User: Here is the target, a DUF1307 domain-containing protein from Holdemania: MKKIITTVLACFLIAGCSSTPKTENASCSYTQEGLMTATYDLKAENNEITVLSLKMIYDKAMFGNIDFATITEEEKAQMIDAILSQSGISEDMKGVKTTVEIQDTIIATIEMNLKEADPDTLKNLGFDFSNTDMSFDKVVQDMKDQGFDCK

And here is the starting 63-residue minibinder: KLKFSKNKNSLASIPAKQIIYFFGKFGEIIFDVLEKKLGKDLKKQRKKYRKVVKELEEELKKN

Folding the sequences together gives this model.
């Protein structure tokens, strides 16, 4: 009994050393006062970024301090649909998800699954990652060096 | 605040370029929708916004 338990623990430790994908996340934010806050959310597997999300929170001062609380949910939904339809981003773009929310201000998010998305589709949206080192540790450090606040 | 990398192959310059691209593109769409759906005159705000976008784009070209 005691020796069997020890043997099982040793085998369990050896199995724990098998190649399990290392997953990592980071959130890097930049604020331009009076204009916007941009946040990049990064997900990685084995130090390779696999999901990249850009969130843009527009400062309502850009819009003359519109009180968005006075806009009905139906009007907000119509405005969101109009923004999305003019964006040129369709729901059938594989690996690309775009949302728009109207809360205290307008929040736009584009999420890109880099394993699923067509690189040419991403290029047409302004995301050209060709010739780019997508190593997680390097990207996070480079963003910090640019003045992003990363957590 | 927003910095531009001087290294031509630096990944750090790509996030800045994408922020400026999205801020410029989505901002124009948002202004159009706000003006049309709310009936608001935002010409002064839009002019200031376009000036900032132009200045940021010019800084990118220098790097």
């Amino acid at each position: 009994m005691k020796k069997i338990i020890t043997t099982v623990l040793a085998c369990f430790l050896i199995a724990g050393c098998s190649s399990t994908p290392k997953t990592e996340n980071a959130s890097c934010s930049y604020t331009q006062e009076g204009l916007m806050t941009a946040t990049y959310d990064l997900k990685a597997e084995n130090n390779e970024i696999t999901v990249l999300s850009l969130k843009m929170i527009y400062d309502k001062a850009m819009f003359g301090n519109i009180d968005f609380a006075t806009i009905t949910e139906e009007e907000k939904a119509q405005m969101i649909d109009a923004i999305l339809s003019q964006s040129g981003i369709s729901e059938d773009m594989k690996g690309v998800k775009t949302t728009v929310e109207i809360q205290d201000t307008i929040i736009a998010t584009i999420e890109m699954n880099l394993k699923e998305a067509d690189p040419d589709t991403l290029k047409n949206l302004g995301f050209d990652f060709s010739n780019t080192d997508m190593s997680f540790d390097k990207v996070v450090q480079d963003m910090k060096d640019q003045g992003f606040d990363c957590k | 605040k927003l910095k531009f990398s001087k290294n031509k192959n630096s990944l750090a310059s790509i996030p800045a370029k994408q922020i400026i691209y999205f801020f410029g593109k989505f901002g124009e769409i948002i202004f159009d929708v706000l003006e049309k759906k709310l009936g608001k005159d935002l010409k002064k705000q839009r002019k200031k916004y376009r000036k900032v976008v132009k200045e940021l784009e010019e800084e990118l070209k220098k790097n």

Where do they meet?

Advisor: The binder's first helix lies along a largely hydrophobic surface that includes target Tyr40, Tyr58, Phe63, Ile83 and Phe127. Its opening loop and second helix add contacts. All structures and binding changes here are predictions, not measurements. Each mutant builds on the best design so far, and its mutations carry forward only if it improves on that design.

User: Binder Lys3 touches target Gln146, which Ala16 grazes, and Leu34 nestles among target Phe63, Ile66, Phe68 and Ile106. Suppose Lys3Ala, Ala16Ser and Leu34Gln are introduced. What happens to binding?

Advisor: It is predicted to weaken greatly. Gln34 keeps only target Phe63, and binder residues 2 and 3 lose their hold. A polar amide probably suits that greasy cluster poorly, though the loosened loop may also matter.

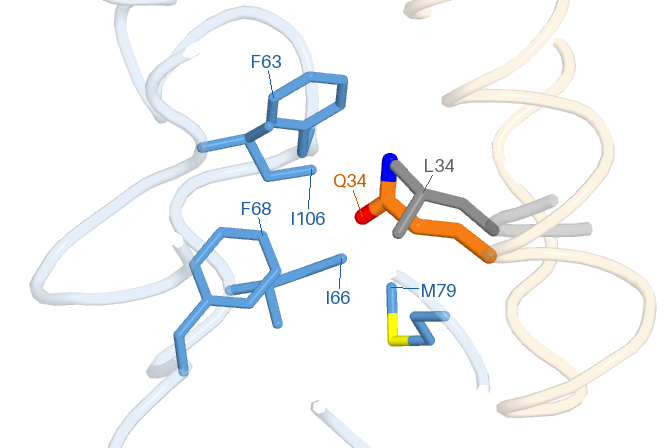
Leu34Gln near target Phe63, Ile66 and Phe68, with the old side chain gray, the new orange and target residues blue. Here and below, any dashes link polar atoms that lie close in one sampled model; a bond that most other predictions lack is treated as absent in the text.

User: Binder Ser10 grazes target Asp142, Gly27 grazes target Tyr58, and Val33 meets target Met79, Ala82 and Ile83. Would Ser10Thr, Gly27Asp and Val33Glu hurt the grip?

Advisor: No, predicted binding holds steady. Asp27 and Glu33 hydrogen-bond to target Tyr58 and Gln86 respectively, perhaps offsetting bonds lost elsewhere.

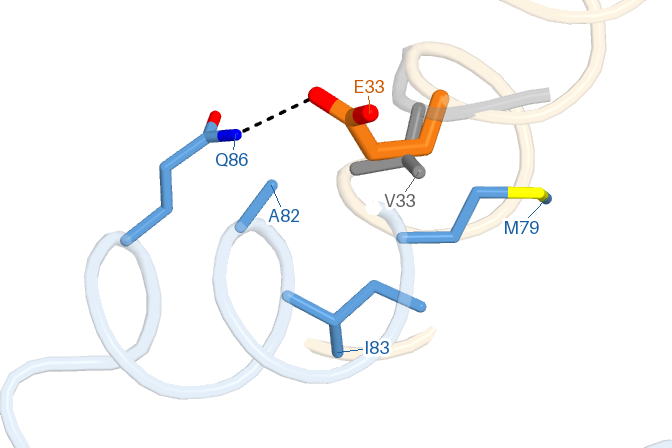
Val33Glu beside target Ala82, Ile83 and Gln86.

User: Binder Ala12 contacts target Asp142 and Gln146, while Gln18 bonds to the backbone of target Gly126 and Phe127. After Ala12Gln, Gln18Tyr and Leu34Tyr, how well does it bind?

Advisor: Less well, by prediction. Tyr18 bonds to target Asp128's backbone instead, and Tyr34 trades target Ile106 for Met79. The ring at 34 may fit less neatly than leucine.

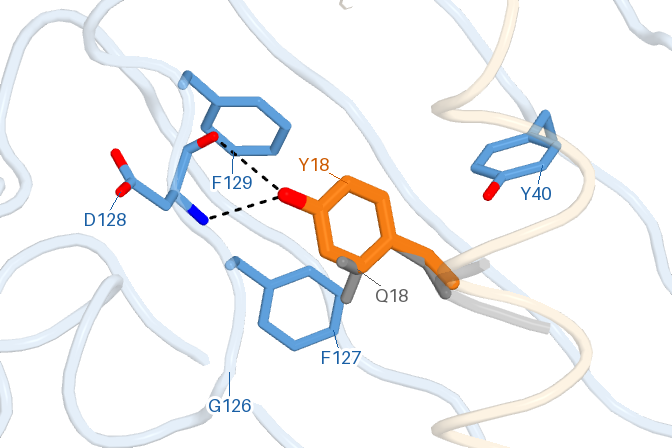
Gln18Tyr beside target Phe127, Asp128 and Phe129.

User: Binder Ile19 and Phe23 cover target strand residues including Met36, and Gln45 meets target Met62. How does Ile19Ala, Phe23Met and Gln45Arg rank against the best design so far?

Advisor: Level in predicted binding. Hydrophobic contact shrinks, but new hydrogen bonds from the binder's backbone to target Tyr40 and Tyr58 may compensate.

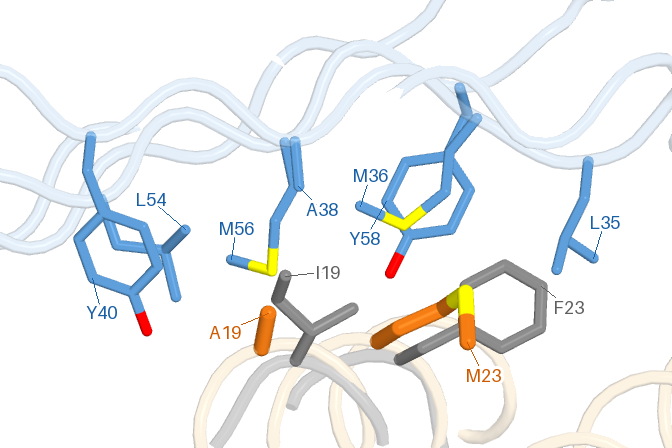
Phe23Met and Ile19Ala near target Met36, Tyr40 and Tyr58.

User: Binder Ile29 touches target Ile83 and Gln86, Leu38 touches target Ile66 and Ile71, and Leu42 skims target Ile66. Up, down or flat for Ile29Met, Leu38Val and Leu42Arg?

Advisor: Predicted binding goes down. Met29 loses target Ile83, and Val38 makes no lasting contact, probably because it is too short.

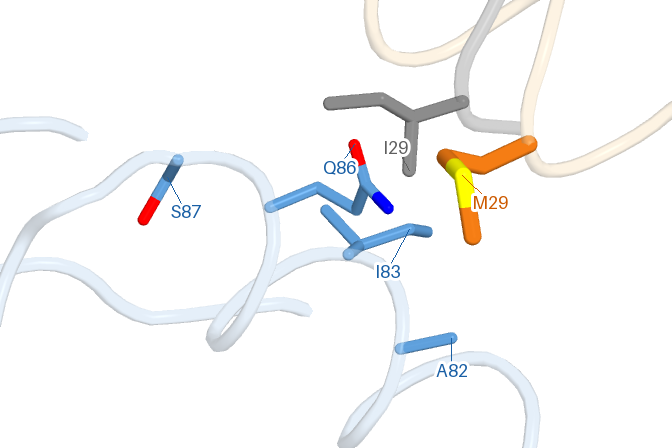
Ile29Met beside target Ile83 and Gln86.

User: Binder Lys37 rests against target Met79. Is binding diminished by Lys37Pro together with Ile19Ala and Gln45Glu?

Advisor: Yes, in the prediction. Pro37 keeps that contact, but binder Leu34 loses target Ile66 and Phe68. Proline may distort this end of the helix.

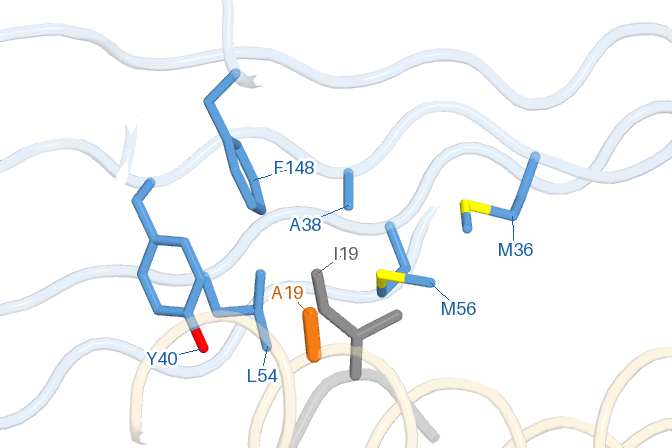
Ile19Ala near target Ala38, Tyr40 and Phe148.

User: Binder Phe22 sits against target Leu54 and Ile110. Suppose Phe22Tyr joins Ala12Ser and Gly27Ala. What happens?

Advisor: Binding is expected to improve, and all three carry forward. Tyr22 keeps those contacts, adds target Met56 and Phe127, and hydrogen-bonds to target Leu125's backbone. Ala27's backbone bonds to target Tyr58. The hydroxyl plausibly anchors the ring while alanine steadies the helix, but their effects are not separated.

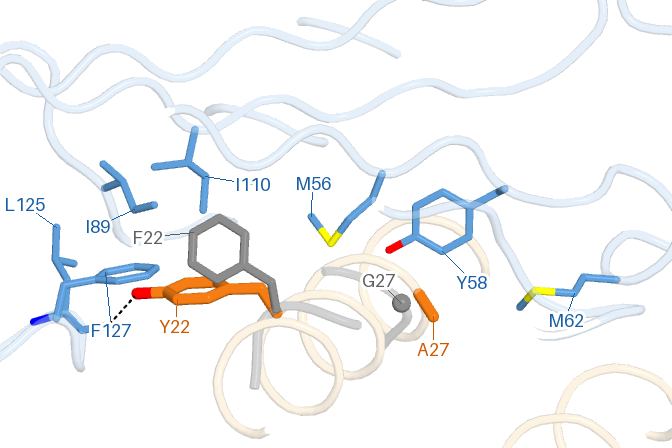
Phe22Tyr and Gly27Ala near target Tyr58, Ile110 and Leu125.

User: Binder Phe23 and Ala27 now both bond to target Tyr58 through their backbones. Would Phe23Pro, Ala27Phe and Val33Lys hurt the grip?

Advisor: Yes, predicted binding falls sharply. Pro23 loses target Leu35 and Met62, Phe27 loses the bond, and Lys33 retains only target Met79. A mid-helix proline near a bulky new ring probably disturbs the fit.

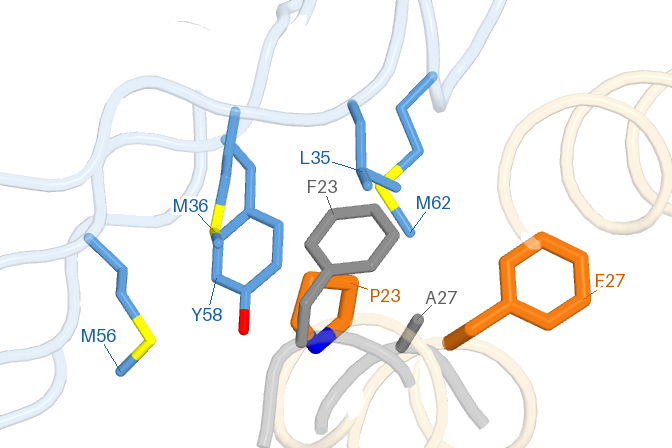
Phe23Pro and Ala27Phe near target Met36, Tyr58 and Met62.

User: Binder loop residues Ser5 and Asn7 have no stable partners, and Gln18 bonds to target Gly126. How well does it bind after Ser5Leu, Asn7Asp and Gln18Met?

Advisor: About as well as before, by prediction. Leu5 reaches target Asp142, Asp145 and Gln146, and Asp7 forms a salt bridge with target Lys138. These gains may merely balance the bond lost at 18.

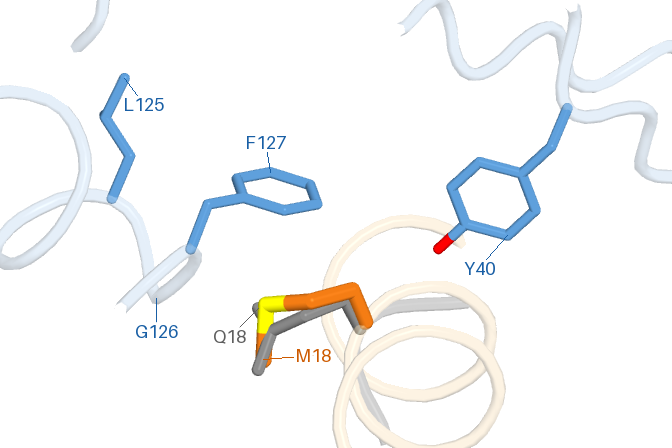
Gln18Met beside target Gly126 and Phe127.

User: Binder Leu11 tucks against target Phe129, Thr132, Met134 and Val139. Where does a mutant with Leu11Ala, Ile19Ala and Phe23Met rank?

Advisor: Its predicted binding is level with the best design so far. Ala11 loses that patch and Ala19 only brushes the target, so the contacts do not readily explain the tolerance.

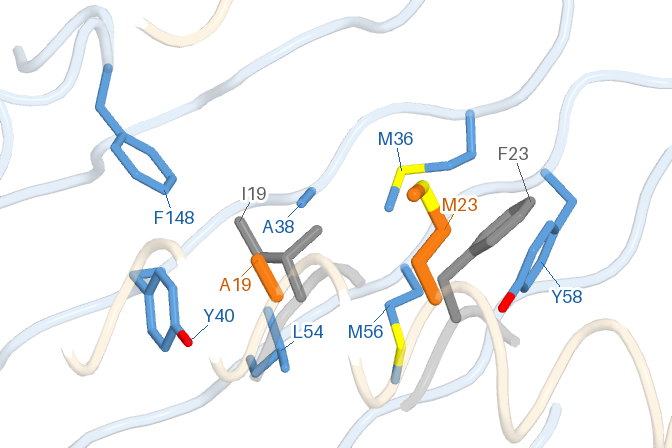
Phe23Met and Ile19Ala near target Met36, Tyr40 and Tyr58.

User: Binder Leu2 touches target Tyr30 and Phe148, Lys25 bonds to target Ser87, and Leu42 meets target Ile66. Up, down or flat for Leu2Met, Lys25Asn and Leu42Gln?

Advisor: Down, as modelled. Met2 and Asn25 both disengage, which probably outweighs Gln42's new bond to target Phe63's backbone.

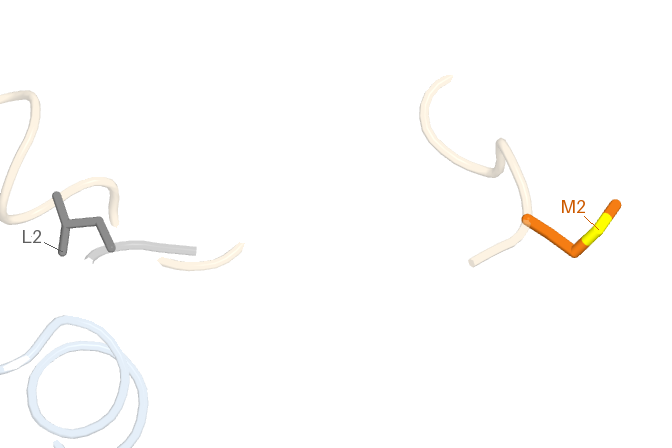
Leu2Met, with the old binder overlaid on the new pose and no target residue near enough to draw.

User: Binder Leu11 and Leu34 occupy their hydrophobic patches, and Gln45 touches target Met62 and Gly64. Do Leu11Trp, Leu34Phe and Gln45Lys diminish binding?

Advisor: Yes, they are predicted to. Both rings reach more target residues, but binder Phe26 loses target Ile110 and Ala27 loses its bond to target Tyr58. Bulk toward the helix ends may unseat the middle.

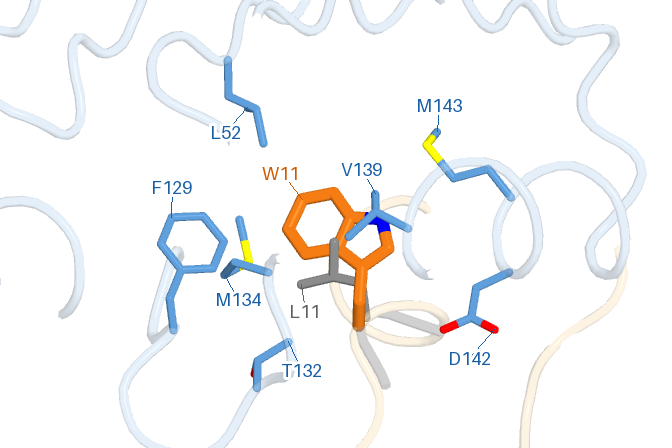
Leu11Trp among target Leu52, Phe129 and Met143.

User: Binder Phe26 fills a pocket including target Met56, Ile83 and Ile110. Suppose Phe26Leu comes with Ile19Met and Gln45Glu. What happens?

Advisor: Little change in binding is expected. Leu26 touches only target Tyr58, while Met19 trades target Tyr40 for Tyr30. The contacts leave unclear why vacating the pocket costs so little.

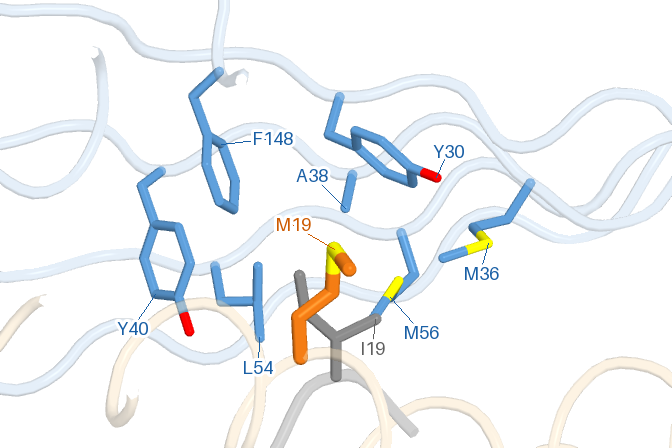
Ile19Met near target Tyr30, Met36 and Phe148.

User: Binder Pro15 and Ile19 both touch target Tyr40 and Phe148, and Tyr49 meets target Met62. Would Pro15Ala, Ile19Ala and Tyr49Phe hurt the grip?

Advisor: No, predicted binding improves, and all three carry forward. Both alanines touch target Tyr40 and bond to it through their backbones, while Phe49 keeps target Met62. Earlier mutants with Ile19Ala show no gain, so its companions probably matter, perhaps because removing proline relaxes the helix.

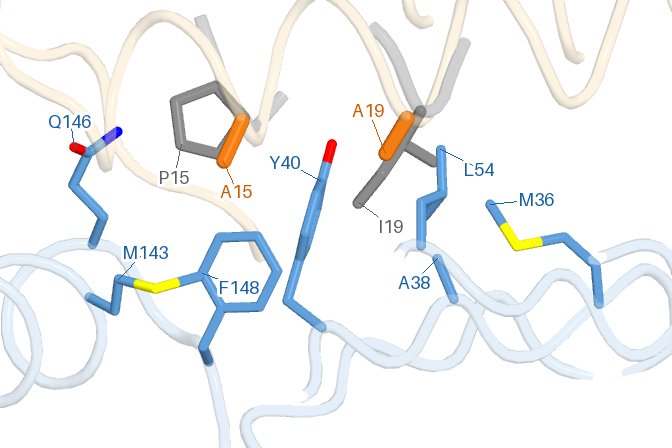
Ile19Ala and Pro15Ala near target Tyr40, Met143 and Phe148.

User: Binder Ile14 touches target Phe127 and Phe129, while Val33 and Leu38 share target Met79. After Ile14Leu, Val33Asn and Leu38Tyr, how well does it bind?

Advisor: Less well, by prediction. Leu14 keeps its partners, but Asn33 scarcely engages, and Tyr38 gives up target Ile66 and Met79 while bonding to target Glu75. Lost hydrophobic contact is the likely cost.

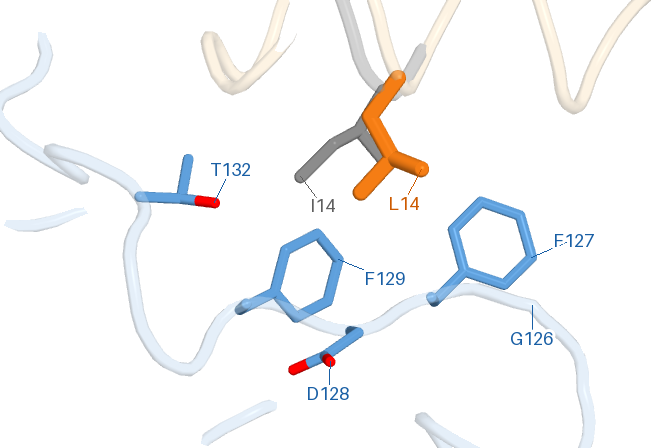
Ile14Leu beside target Phe127 and Phe129.

User: Binder Leu2 meets target Tyr30 and Phe148, Lys3 bonds to target Gln146, and Phe49 touches target Met62. How do Leu2Ile, Lys3Asn and Phe49Leu together rank?

Advisor: Level with the best design so far in predicted binding. Of those partners, only target Phe148 is lost. The bond at 3 joins two backbones, so it probably tolerates the side-chain swap.

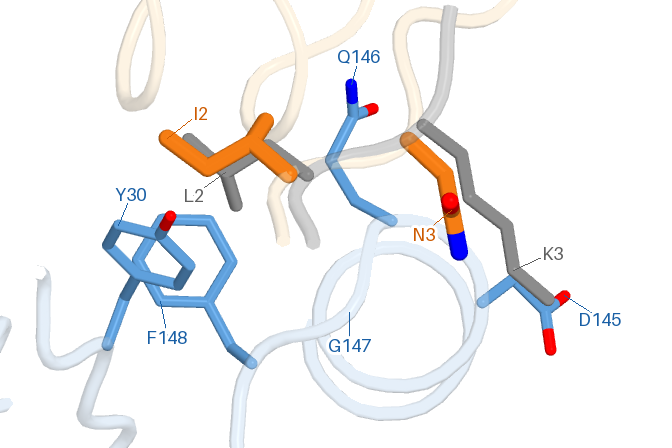
Lys3Asn and Leu2Ile near target Tyr30 and Gln146.

User: Binder Tyr22 bonds to target Leu125, Phe23 to target Tyr58, and Phe26 fills its pocket. Up, down or flat for Tyr22Phe, Phe23Leu and Phe26Glu?

Advisor: Far down, as modelled. Both hydrogen bonds vanish, and Glu26 hardly engages. A charge is probably costly in that mostly nonpolar pocket, where leucine is tolerated.

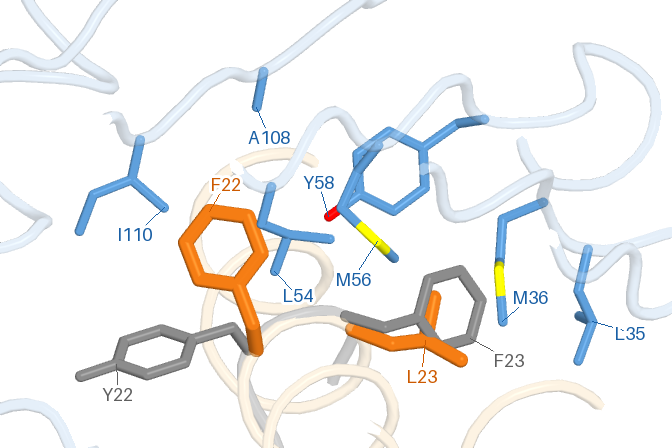
Tyr22Phe and Phe23Leu near target Leu54, Met56 and Tyr58.

User: Binder Gln18 and Tyr22 share target Phe127, and Leu56 skims target Tyr30 and Gln32. Is binding diminished by Gln18Met, Tyr22Val and Leu56Asn?

Advisor: Yes, the predicted loss is large. Val22 loses target Ile110 and Leu125, hydrogen bond included. Since Gln18Met also appears in a neutral mutant, the missing ring is the likeliest cause.

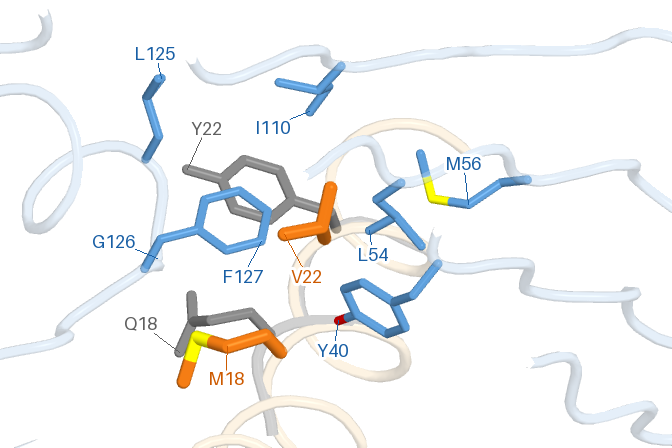
Tyr22Val and Gln18Met near target Ile110, Leu125 and Phe127.

User: Which design is best overall?

Advisor: The one carrying Ala12Ser, Pro15Ala, Ile19Ala, Phe22Tyr, Gly27Ala and Tyr49Phe: KLKFSKNKNSLSSIAAKQAIYYFGKFAEIIFDVLEKKLGKDLKKQRKKFRKVVKELEEELKKN

It is predicted to bind far better than the start, with a confidently modelled interface.

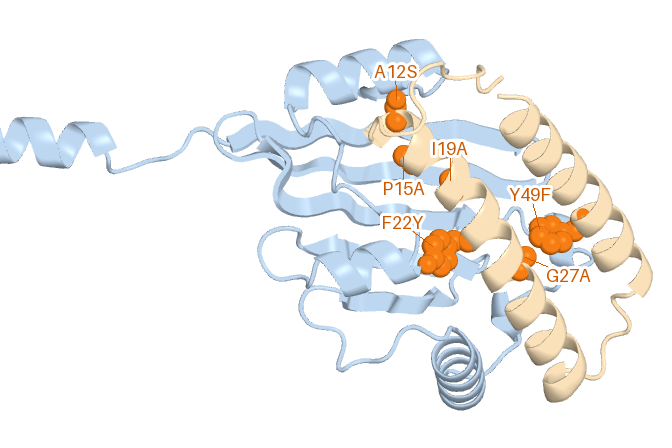
The final complex, with the target pale blue, the binder pale orange and changed side chains as orange spheres.

User: What does this target want from a binder?

Advisor: The predictions favor a continuous helix with a hydrophobic face, though grouped mutations make each position's role an inference. At its center, they favor binder Tyr22 reaching target Leu125's backbone, with nonpolar residues at 23 and 26. Alanines at 15, 19 and 27 suit the close approach to target Tyr40 and Tyr58. Farther along, leucines at 34 and 38 suit the patch around target Ile66, while binder positions 3 and 49 seem more forgiving.

The predictions disfavor new prolines in the helix, a small residue at 22, a negative charge at 26, and polar or aromatic replacements at 34. Extra contacts toward the helix ends seem not to repay a disturbed center.